# Nanobody design against an HMA domain-containing protein from Bacteroidota

Target sequence: MTLRIKIKNCTDCKMSITKEPEAVEAFINSKEKIEVETNDQEDNISINIGKNEDGTIYVQIWDALKTEYVIYKDGKNLFEEYL

Starting nanobody, numbered sequentially and not by an antibody scheme: EVQLVESGGGVVQPGGSLRLSCAASGFTVSDYRMYWYRQAAGIERELIASITTEDYTAYVKSVKGRFTISRDNSENTMYLQMNSLRAEDTGLYYCAKQSGPNLGPPEPVGSNEKYWGQGTLVTVSS

The predicted pose of the binder on its target:
């Protein structure tokens, strides 16, 4: 019952990761990856990808039903300090 | 023309309170995500509180329950109420504005960069 989505930063720059609705932000370096984990089975996880003025990429992640989901980096909750 | 001016910092004893203000000009505070960051000496800037255009708030664990982010749209000003201050809260406090308006899911934002104020110093010492 667990959905896992893997995202890898294949750009040459840091990539910003924003967790919604909390609006908290973290960064991952080139070649680093994250894993979005949820028990939500109704296709409610949305991932917005955009480009900043300086050309760097940002990733915005949210659950439209506001169910609980976690973003892991290297097996640890990337946003642990905002629980 | 976008300006953020922090004020209200100072020297306070542990357990004391301070209220920081972020006076904004060149934009309407309620149209953007707003943030408080802090930076202790030798440490990277830390996000400590956020407020969205829908007034959703989030806090880092170390300040949750002690600090409150808010805004007054009639004064175009954001606040950080800081209670039960501790020595580890000492640092330079910055307000920040997200560069582009956040329209919420599913609409993409135009930019995730931030504009920064100059900072206001908070020293908690006995």
């Amino acid at each position: 019952m667990t959905l896992r989505i893997k995202i890898k930063n294949c750009t040459d720059c840091k990539m910003s990761i924003t967790k919604e609705p909390e609006a908290v932000e973290a960064f991952i370096n080139s070649k680093e990856k994250i894993e979005v984990e949820t028990n939500d089975q109704e296709d409610n996880i949305s991932i917005n990808i955009g480009k900043n003025e300086d050309g760097t990429i940002y990733v915005q992640i949210w659950d439209a039903l506001k169910t609980e989901y976690v973003i892991y980096k290297d097996g640890k909750n990337l946003f642990e300090e905002y629980l | 023309e976008v300006q953020l001016v922090e004020s209200g910092g100072g020297v306070v004893q542990p357990g004391g309170s301070l209220r920081l203000s972020c006076a904004a000009s060149g934009f309407t505070v309620s149209d953007y995500r707003m943030y408080w960051y802090r930076q202790a000496a030798g440490i990277e800037r830390e996000l400590i509180a956020s407020i969205t255009t829908e007034d959703y708030t989030a806090y880092v664990k170390s300040v949750k329950g002690r600090f409150t982010i808010s805004r007054d749209n009639s004064e175009n000003t954001m606040y950080l109420q800081m209670n039960s201050l501790r020595a580890e809260d000492t640092g330079l406090y910055y307000c920040a504005k997200q560069s582009g308006p956040n329209l919420g899911p599913p609409e993409p934002v135009g930019s995730n960069e931030k504009y920064w104020g100059q900072g206001t110093l908070v020293t908690v010492s006995s």

All structures and binding effects here were computed, not measured.

## Design 1

The binder received glycine in place of Glu54, glutamine in place of Asn102, glycine in place of Pro106 and methionine in place of Asn112. The first two had no lasting target contact. In CDR3, Pro106 rested on target Trp62, while Asn112 hydrogen-bonded to target Ser16, Thr18, Glu25 and Asn52 and touched Tyr58.

The prediction was that these edits strengthened binding, and the design became the baseline. Gly106 made a backbone hydrogen bond to target Asn48, and Met112 lay against target Thr18, Glu25 and Tyr58, keeping the Asn52 bond. Nonpolar packing may suit this patch, though no edit was tested alone.

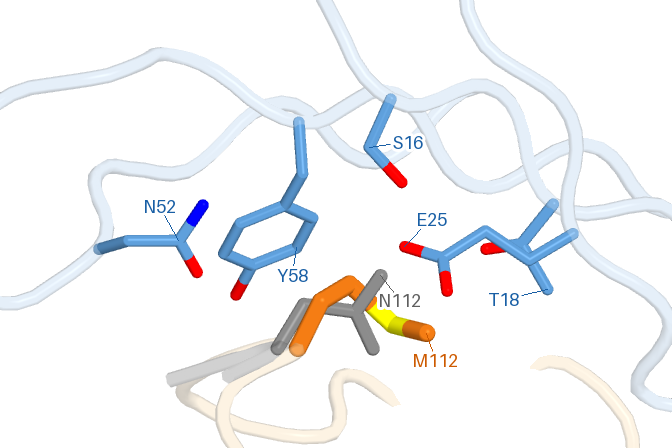
Methionine (orange) in place of Asn112 (gray), with target Ser16, Thr18, Glu25, Asn52 and Tyr58 (blue). In every panel, a dashed line is a polar contact in that particular model; the text goes by what most predictions agree on, which may be fewer bonds.

## Design 2

CDR3 took glutamine in place of Glu107, arginine in place of Gly110, glutamate in place of Ser111 and glutamine in place of Met112. Glu107 and Ser111 had hydrogen-bonded to target Gln60 and Asn52 respectively. Gly110 had grazed target Lys51 and Tyr58, and Met112 had covered target Thr18, Glu25 and Tyr58.

This variant's predicted binding was weaker than the baseline's. Both hydrogen bonds disappeared, although Gln112 formed its own to target Thr18 and Gln60. These perhaps failed to repay the lost bonds and packing.

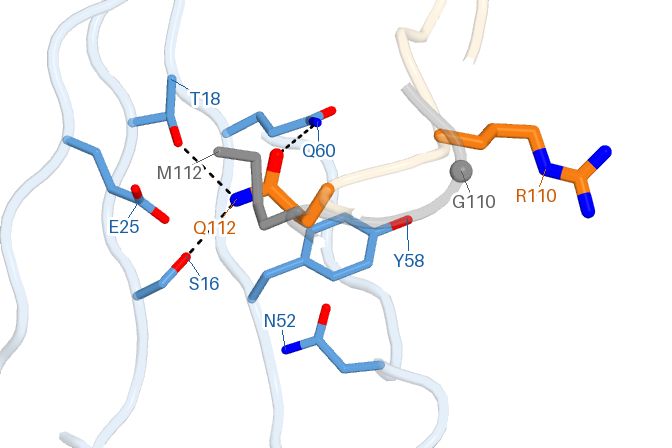
Glutamine in place of Met112 and arginine in place of Gly110, with target Thr18, Tyr58 and Gln60.

## Design 3

The edits were phenylalanine in place of Pro105, which leaned on target Trp62, and isoleucine in place of Ser111, which hydrogen-bonded to target Asn52.

The variant was expected to bind less tightly than the baseline. Phe105 only brushed Trp62, and binder positions 111 and 112 both lost their bonds to Asn52. Either edit could have loosened CDR3.

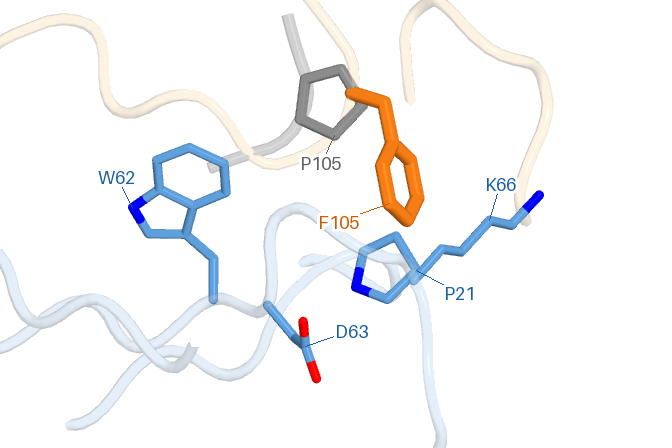
Phenylalanine in place of Pro105, with target Pro21, Trp62, Asp63 and Lys66.

## Design 4

This design put glycine in place of Tyr56, tryptophan in place of Tyr59, tyrosine in place of Pro108 and arginine in place of Gly110. Tyr56, in CDR2, had lain against target Pro21 and Glu22, and Pro108 against target Asn48. The others had made only glancing contacts.

The combination was likely a major setback. Gly56 and Tyr108 had no stable partners, and binder Ser50 and Ala58 lost contacts with target Glu22. Poorer packing in both loops was a plausible cause.

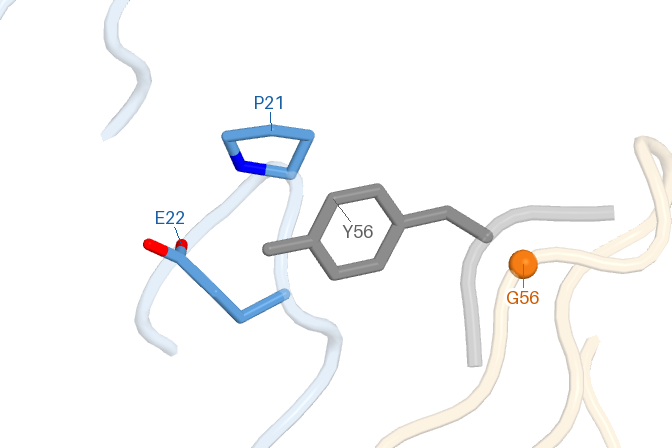
Glycine in place of Tyr56, with target Pro21 and Glu22.

## Design 5

CDR3 received tyrosine in place of Gly100, which had no regular partner, and aspartate in place of Glu113, which touched target Asn52 near the acidic Glu53 and Asp54.

The pair was predicted to strengthen binding and was carried forward. Asp113 nestled against target Asn52 and Glu53, hydrogen-bonded to the Glu53 backbone and no longer lay near Asp54. The shorter acid may have eased repulsion, though Tyr100, without lasting contacts, could have helped indirectly. Elsewhere, binder Pro105 reached target Leu65.

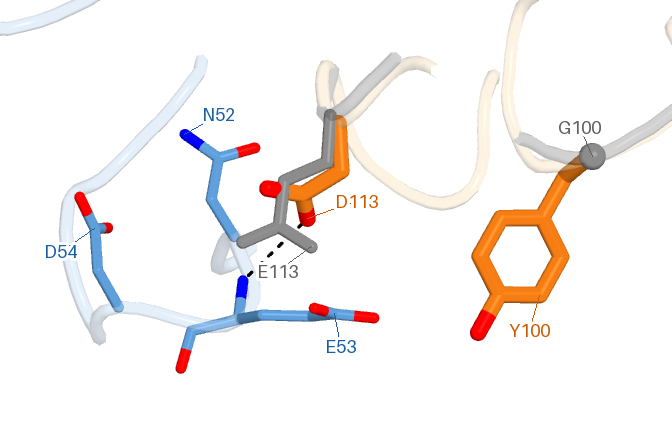
Aspartate in place of Glu113 and tyrosine in place of Gly100, with target Asn52, Glu53 and Asp54.

## Design 6

CDR2 took phenylalanine in place of Tyr56 and methionine in place of Ala58. Tyr56 had touched target Pro21 and Thr67 and hydrogen-bonded to the Leu65 backbone, while Ala58 had skimmed target Glu22 and Val24.

Binding was computed to be far weaker than the baseline's. Phe56 shifted to target Glu22, and Met58 met target Glu22 and Tyr82. Removing the tyrosine hydroxyl may have cost an anchor, or methionine's bulk may have displaced the loop.

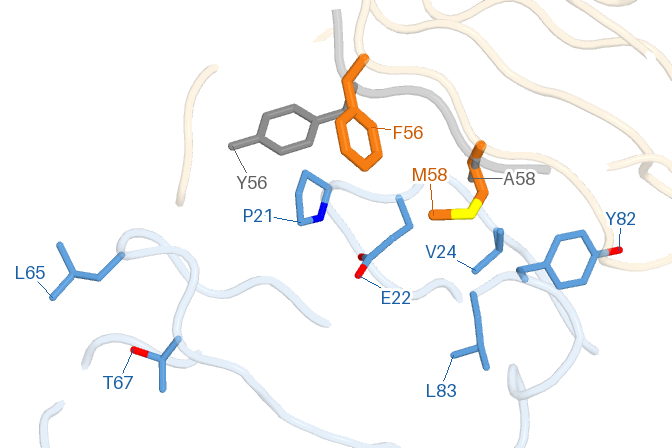
Phenylalanine in place of Tyr56 and methionine in place of Ala58, with target Pro21, Glu22, Leu65 and Tyr82.

## Design 7

The only edit was tyrosine in place of Glu107, a CDR3 residue whose backbone hydrogen-bonded to target Gln60.

This variant was expected to hold the target less tightly than the baseline. Tyr107 lost the bond and merely grazed target Asn48 and Gln60. The ring probably disturbed the loop without finding a surface to cover.

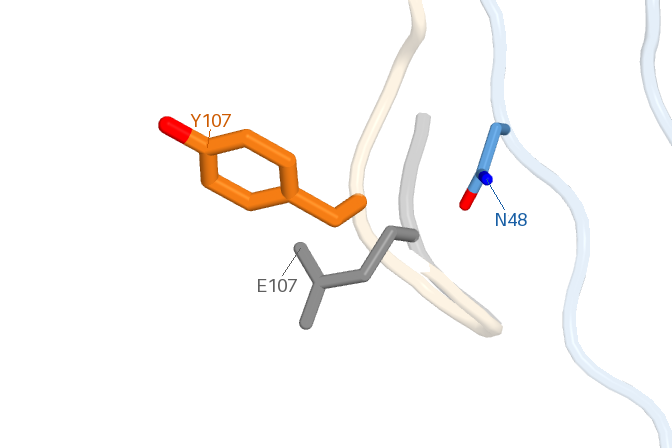
Tyrosine in place of Glu107, with target Asn48.

## Design 8

CDR1 received lysine in place of Arg33, which formed a salt bridge with target Glu20 and touched Ala23.

The edit was likely a setback. Lys33 kept both interactions, while binder residues 106 to 108 lost contacts with target Asn48 and Gln60. The contacts at position 33 did not explain the result.

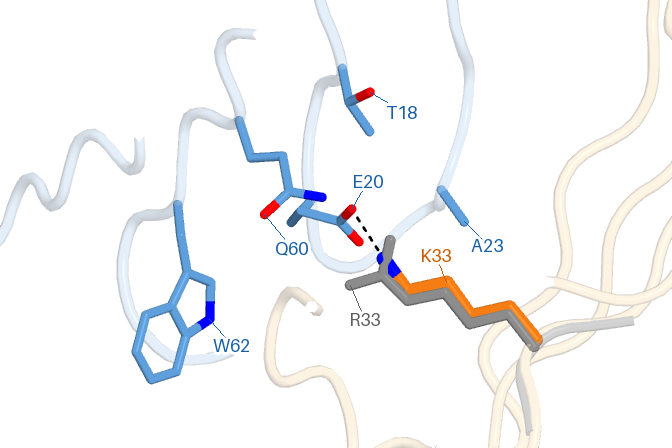
Lysine in place of Arg33, with target Glu20 and Ala23.

## Design 9

This design combined isoleucine in place of Tyr56, the partner of target Pro21, Leu65 and Thr67, with phenylalanine in place of Lys114, which formed a salt bridge from CDR3 to target Glu25.

The prediction was that these edits greatly weakened binding. Ile56 retained only Pro21, and Phe114 found no stable partner. Neither hydrophobic side chain could replace the polar interaction it removed, which probably contributed.

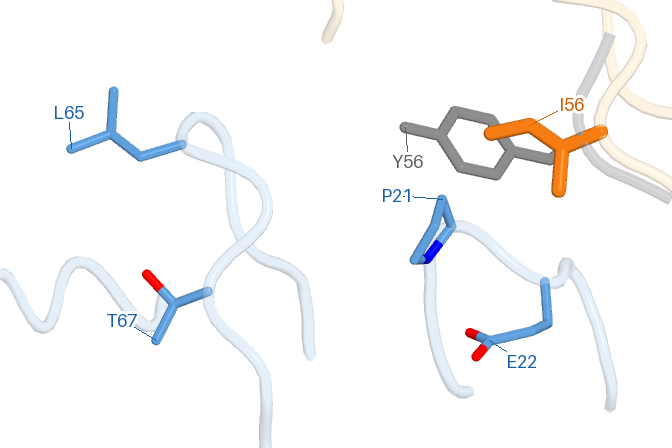
Isoleucine in place of Tyr56, with target Pro21, Glu22, Leu65 and Thr67.

## Design 10

CDR3 took leucine in place of Gly106, whose backbone hydrogen-bonded to target Asn48.

The variant's modelled binding was weaker than the baseline's. Leu106 reached target Trp62, but the bond vanished, as did the packing of binder Pro108 and Val109 against target Asn48 and Tyr58. Glycine may allow a loop shape that leucine disfavors.

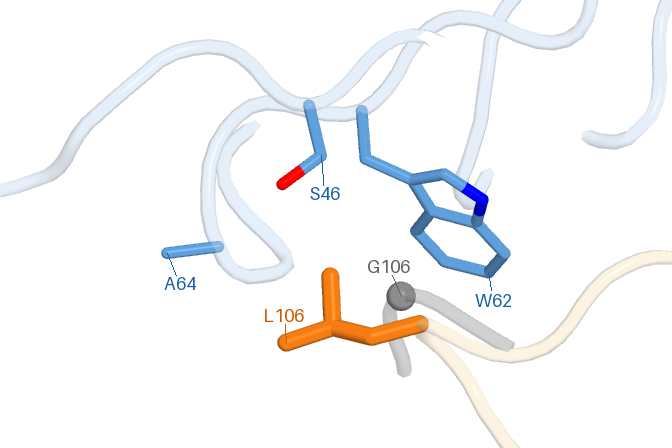
Leucine in place of Gly106, with target Ser46, Trp62 and Ala64.

## Design 11

Here CDR1 carried aspartate in place of Arg33, the residue that paired with target Glu20 and lay against Ala23.

The variant was expected to bind more tightly than the baseline, and replaced it. Asp33 sat near the like-charged Glu20, so its own contacts did not explain the gain. However, binder Tyr35, Thr52 and Gln102 gained packing against target Ala23, Glu22 and Trp62 respectively. A side chain shorter than arginine or lysine may have let them settle in, outweighing the lost salt bridge and lost CDR3 contacts with target Asn48 and Gln60.

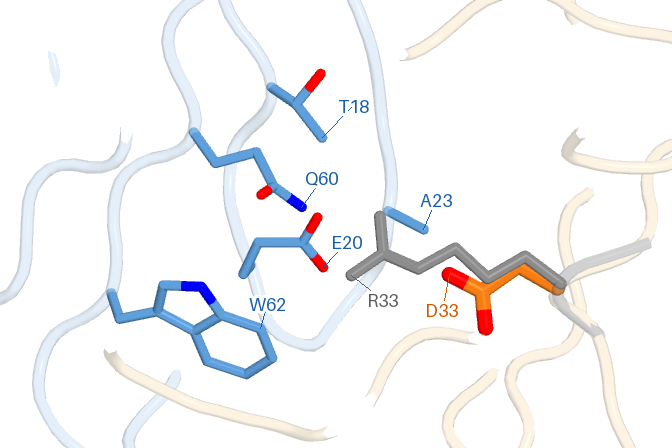
Aspartate in place of Arg33, with target Glu20, Ala23 and Trp62.

## Design 12

CDR3 received leucine in place of both Pro105 and Gly106, aspartate in place of Val109 and glutamate in place of Asp113. Pro105 had fitted against target Trp62, Ala64 and Leu65, with Gly106 making light contact nearby. Val109 had held target Tyr58, and Asp113 target Asn52 and Glu53.

These edits were likely a severe setback. The complex could not be modelled reliably, so no new contacts could be read and no edit singled out.

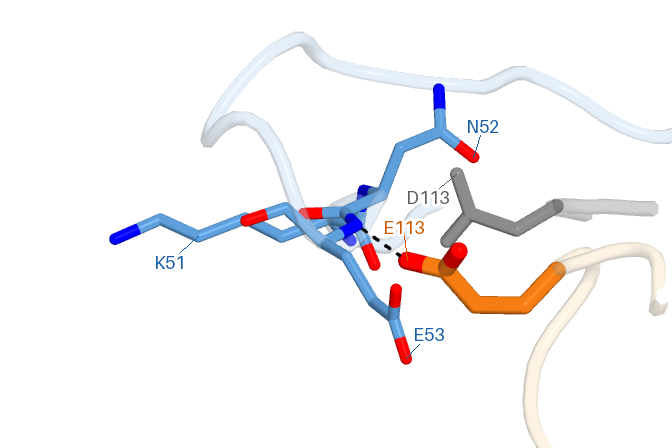
Glutamate in place of Asp113, with target Lys51, Asn52 and Glu53.

## Design 13

The edits were valine in place of Ala58, which skimmed target Glu22 and Val24, and phenylalanine in place of Pro105, which sat against target Trp62, Ala64 and Leu65.

The pair was predicted to weaken binding sharply. Both new residues touched more of the target, with Val58 extending to target Tyr82 and Leu83, and Phe105 to target Asn44, Ile45 and Ser46. Yet binder Tyr56 lost its hold on target Pro21 and Leu65, suggesting that the added bulk displaced more useful contacts.

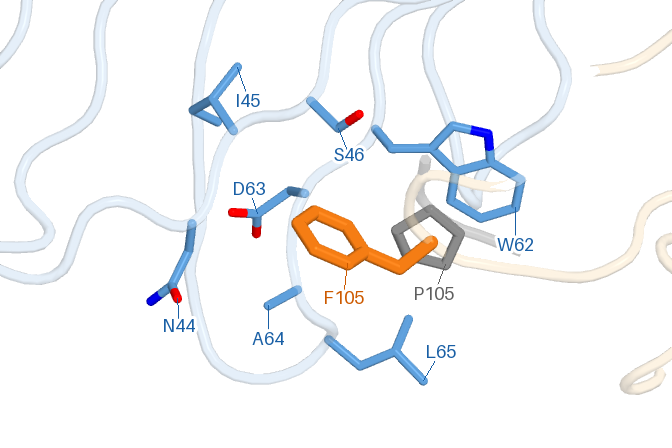
Phenylalanine in place of Pro105, with target Asn44, Ser46, Trp62 and Ala64.

## Design 14

CDR1 took arginine in place of Tyr35, which rested on target Ala23.

This variant's predicted binding was far weaker than the baseline's. Arg35 hydrogen-bonded to the Ala23 backbone and formed a salt bridge with target Glu25, but binder Thr52 and Tyr56 lost contacts with target Glu22, Leu65 and Thr67. The new interactions seemingly came at the cost of CDR2's fit.

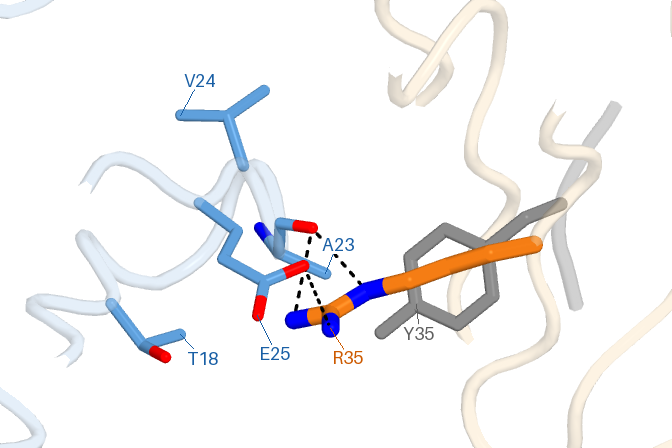
Arginine in place of Tyr35, with target Ala23 and Glu25.

## Design 15

The single edit was leucine in place of Pro105, the CDR3 partner of target Trp62, Ala64 and Leu65.

The variant was expected to bind less tightly than the baseline. Leu105 kept Trp62 and Ala64 but lost Leu65. Proline's compact, rigid ring probably suited this surface better, consistent with the phenylalanine designs.

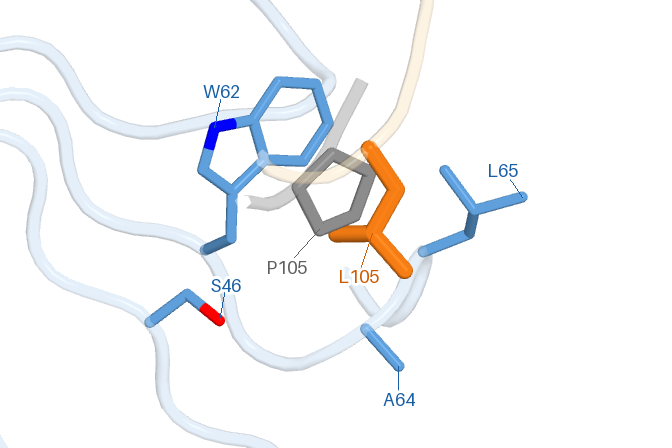
Leucine in place of Pro105, with target Trp62, Ala64 and Leu65.

## Design 16

Leucine in place of Pro105 was now paired with glutamate in place of Asp113. The proline had touched target Trp62, Ala64 and Leu65, and the aspartate had bonded to the backbone of target Glu53.

Together they were likely a large setback. Leu105 again missed Leu65, while Glu113 bonded to the backbone of target Asp54, close to its negative charge. The drop exceeded that for leucine alone, suggesting that glutamate added a penalty.

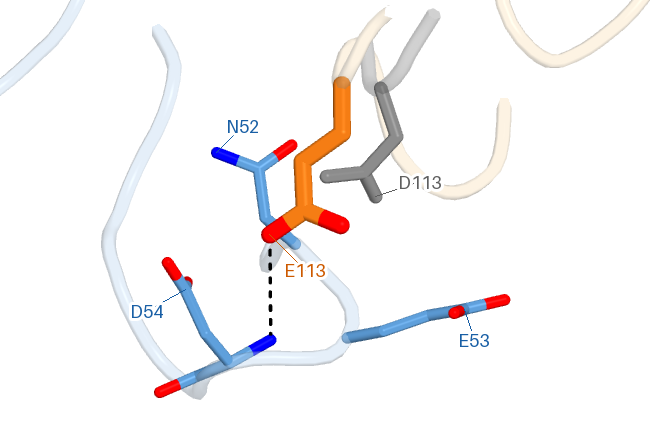
Glutamate in place of Asp113, with target Asn52, Glu53 and Asp54.

## Design 17

This design isolated glutamate in place of Asp113, which lay against target Asn52 and Glu53.

The prediction was that the edit weakened binding. Glu113 kept that packing and hydrogen-bonded to target Asn52 and Asp54, but lost the Glu53 backbone bond. Its extra methylene probably carried the charge too near Asp54, in keeping with design 5.

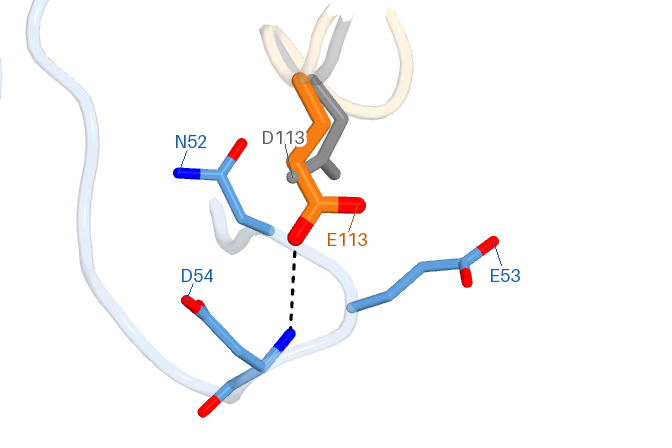
Glutamate in place of Asp113, with target Asn52, Glu53 and Asp54.

## Design 18

CDR3 received proline in place of Val109, which held target Tyr58, and glutamate in place of Met112, which covered target Thr18, Tyr58 and Gln60.

Binding was computed to be weaker than the baseline's. Pro109 preserved the Tyr58 contacts. Glu112 hydrogen-bonded to Gln60 but left Thr18 and approached target Glu20. Charge repulsion was a plausible cause, although proline's share was unknown.

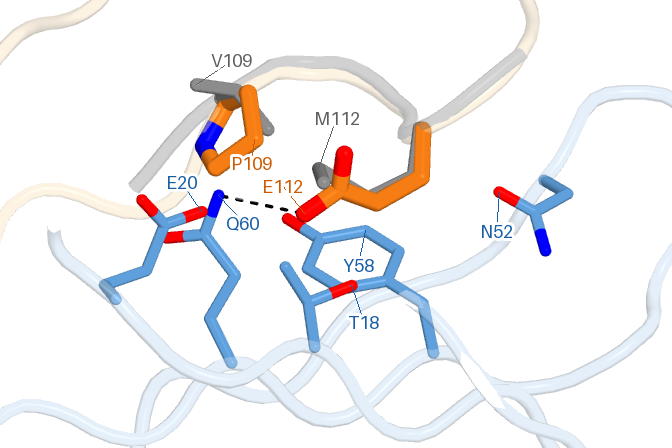
Glutamate in place of Met112 and proline in place of Val109, with target Thr18, Glu20, Tyr58 and Gln60.

## Design 19

The binder took serine in place of Tyr35, aspartate in place of Ser50, serine in place of Glu107 and isoleucine in place of Asp113. Tyr35 had rested on target Ala23, and Glu107 had grazed target Asn48 and Gln60. Ser50 and Asp113 had bonded to the backbones of target Glu22 and Glu53 respectively.

The set was likely a major setback. Both hydrogen bonds disappeared, and Ser35 lost Ala23, which Asp50 now touched. These losses may have acted together.

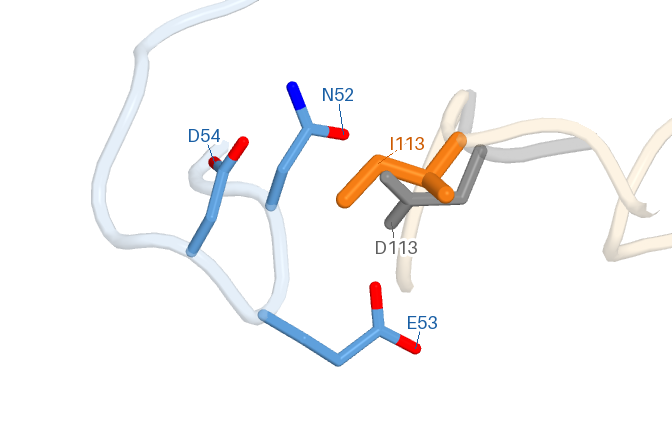
Isoleucine in place of Asp113, with target Asn52, Glu53 and Asp54.

## What the target wants from a binder

Design 11 was the best overall, with a confidently modelled interface and far stronger predicted binding than the start. It carried Asp33, Gly54, Tyr100, Gln102, Gly106, Met112 and Asp113.

Final sequence: EVQLVESGGGVVQPGGSLRLSCAASGFTVSDYDMYWYRQAAGIERELIASITTGDYTAYVKSVKGRFTISRDNSENTMYLQMNSLRAEDTGLYYCAKQSYPQLGPGEPVGSMDKYWGQGTLVTVSS

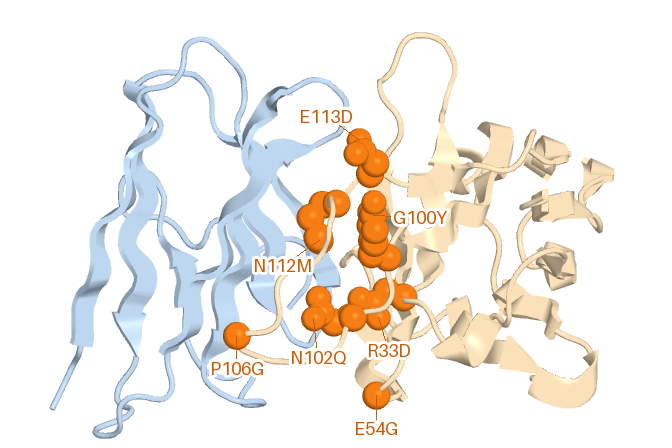
The final complex, with the target pale blue, the binder pale orange and side chains that differ from the start as orange spheres.

In CDR3, the predictions favored proline at 105 against target Trp62, Ala64 and Leu65, glycine over leucine at 106, and the shorter aspartate at 113 beside target Glu53. Combined edits also pointed to nonpolar methionine at 112 and lysine at 114, opposite target Glu25.

In CDR1 and CDR2, they favored short aspartate over a long basic residue at 33, and tyrosine at 35. Less directly, they supported tyrosine at 56, serine at 50 and a small residue at 58. Framework Leu47, Val60, Lys61 and Lys64 held target Glu80 through Leu83 but were never varied.

The predictions argued against added bulk at binder positions 58 and 105 to 107, arginine at 35, and glutamate at 113 or, less certainly, 112. They generally favored preserving the loops' overall fit over gaining a local contact.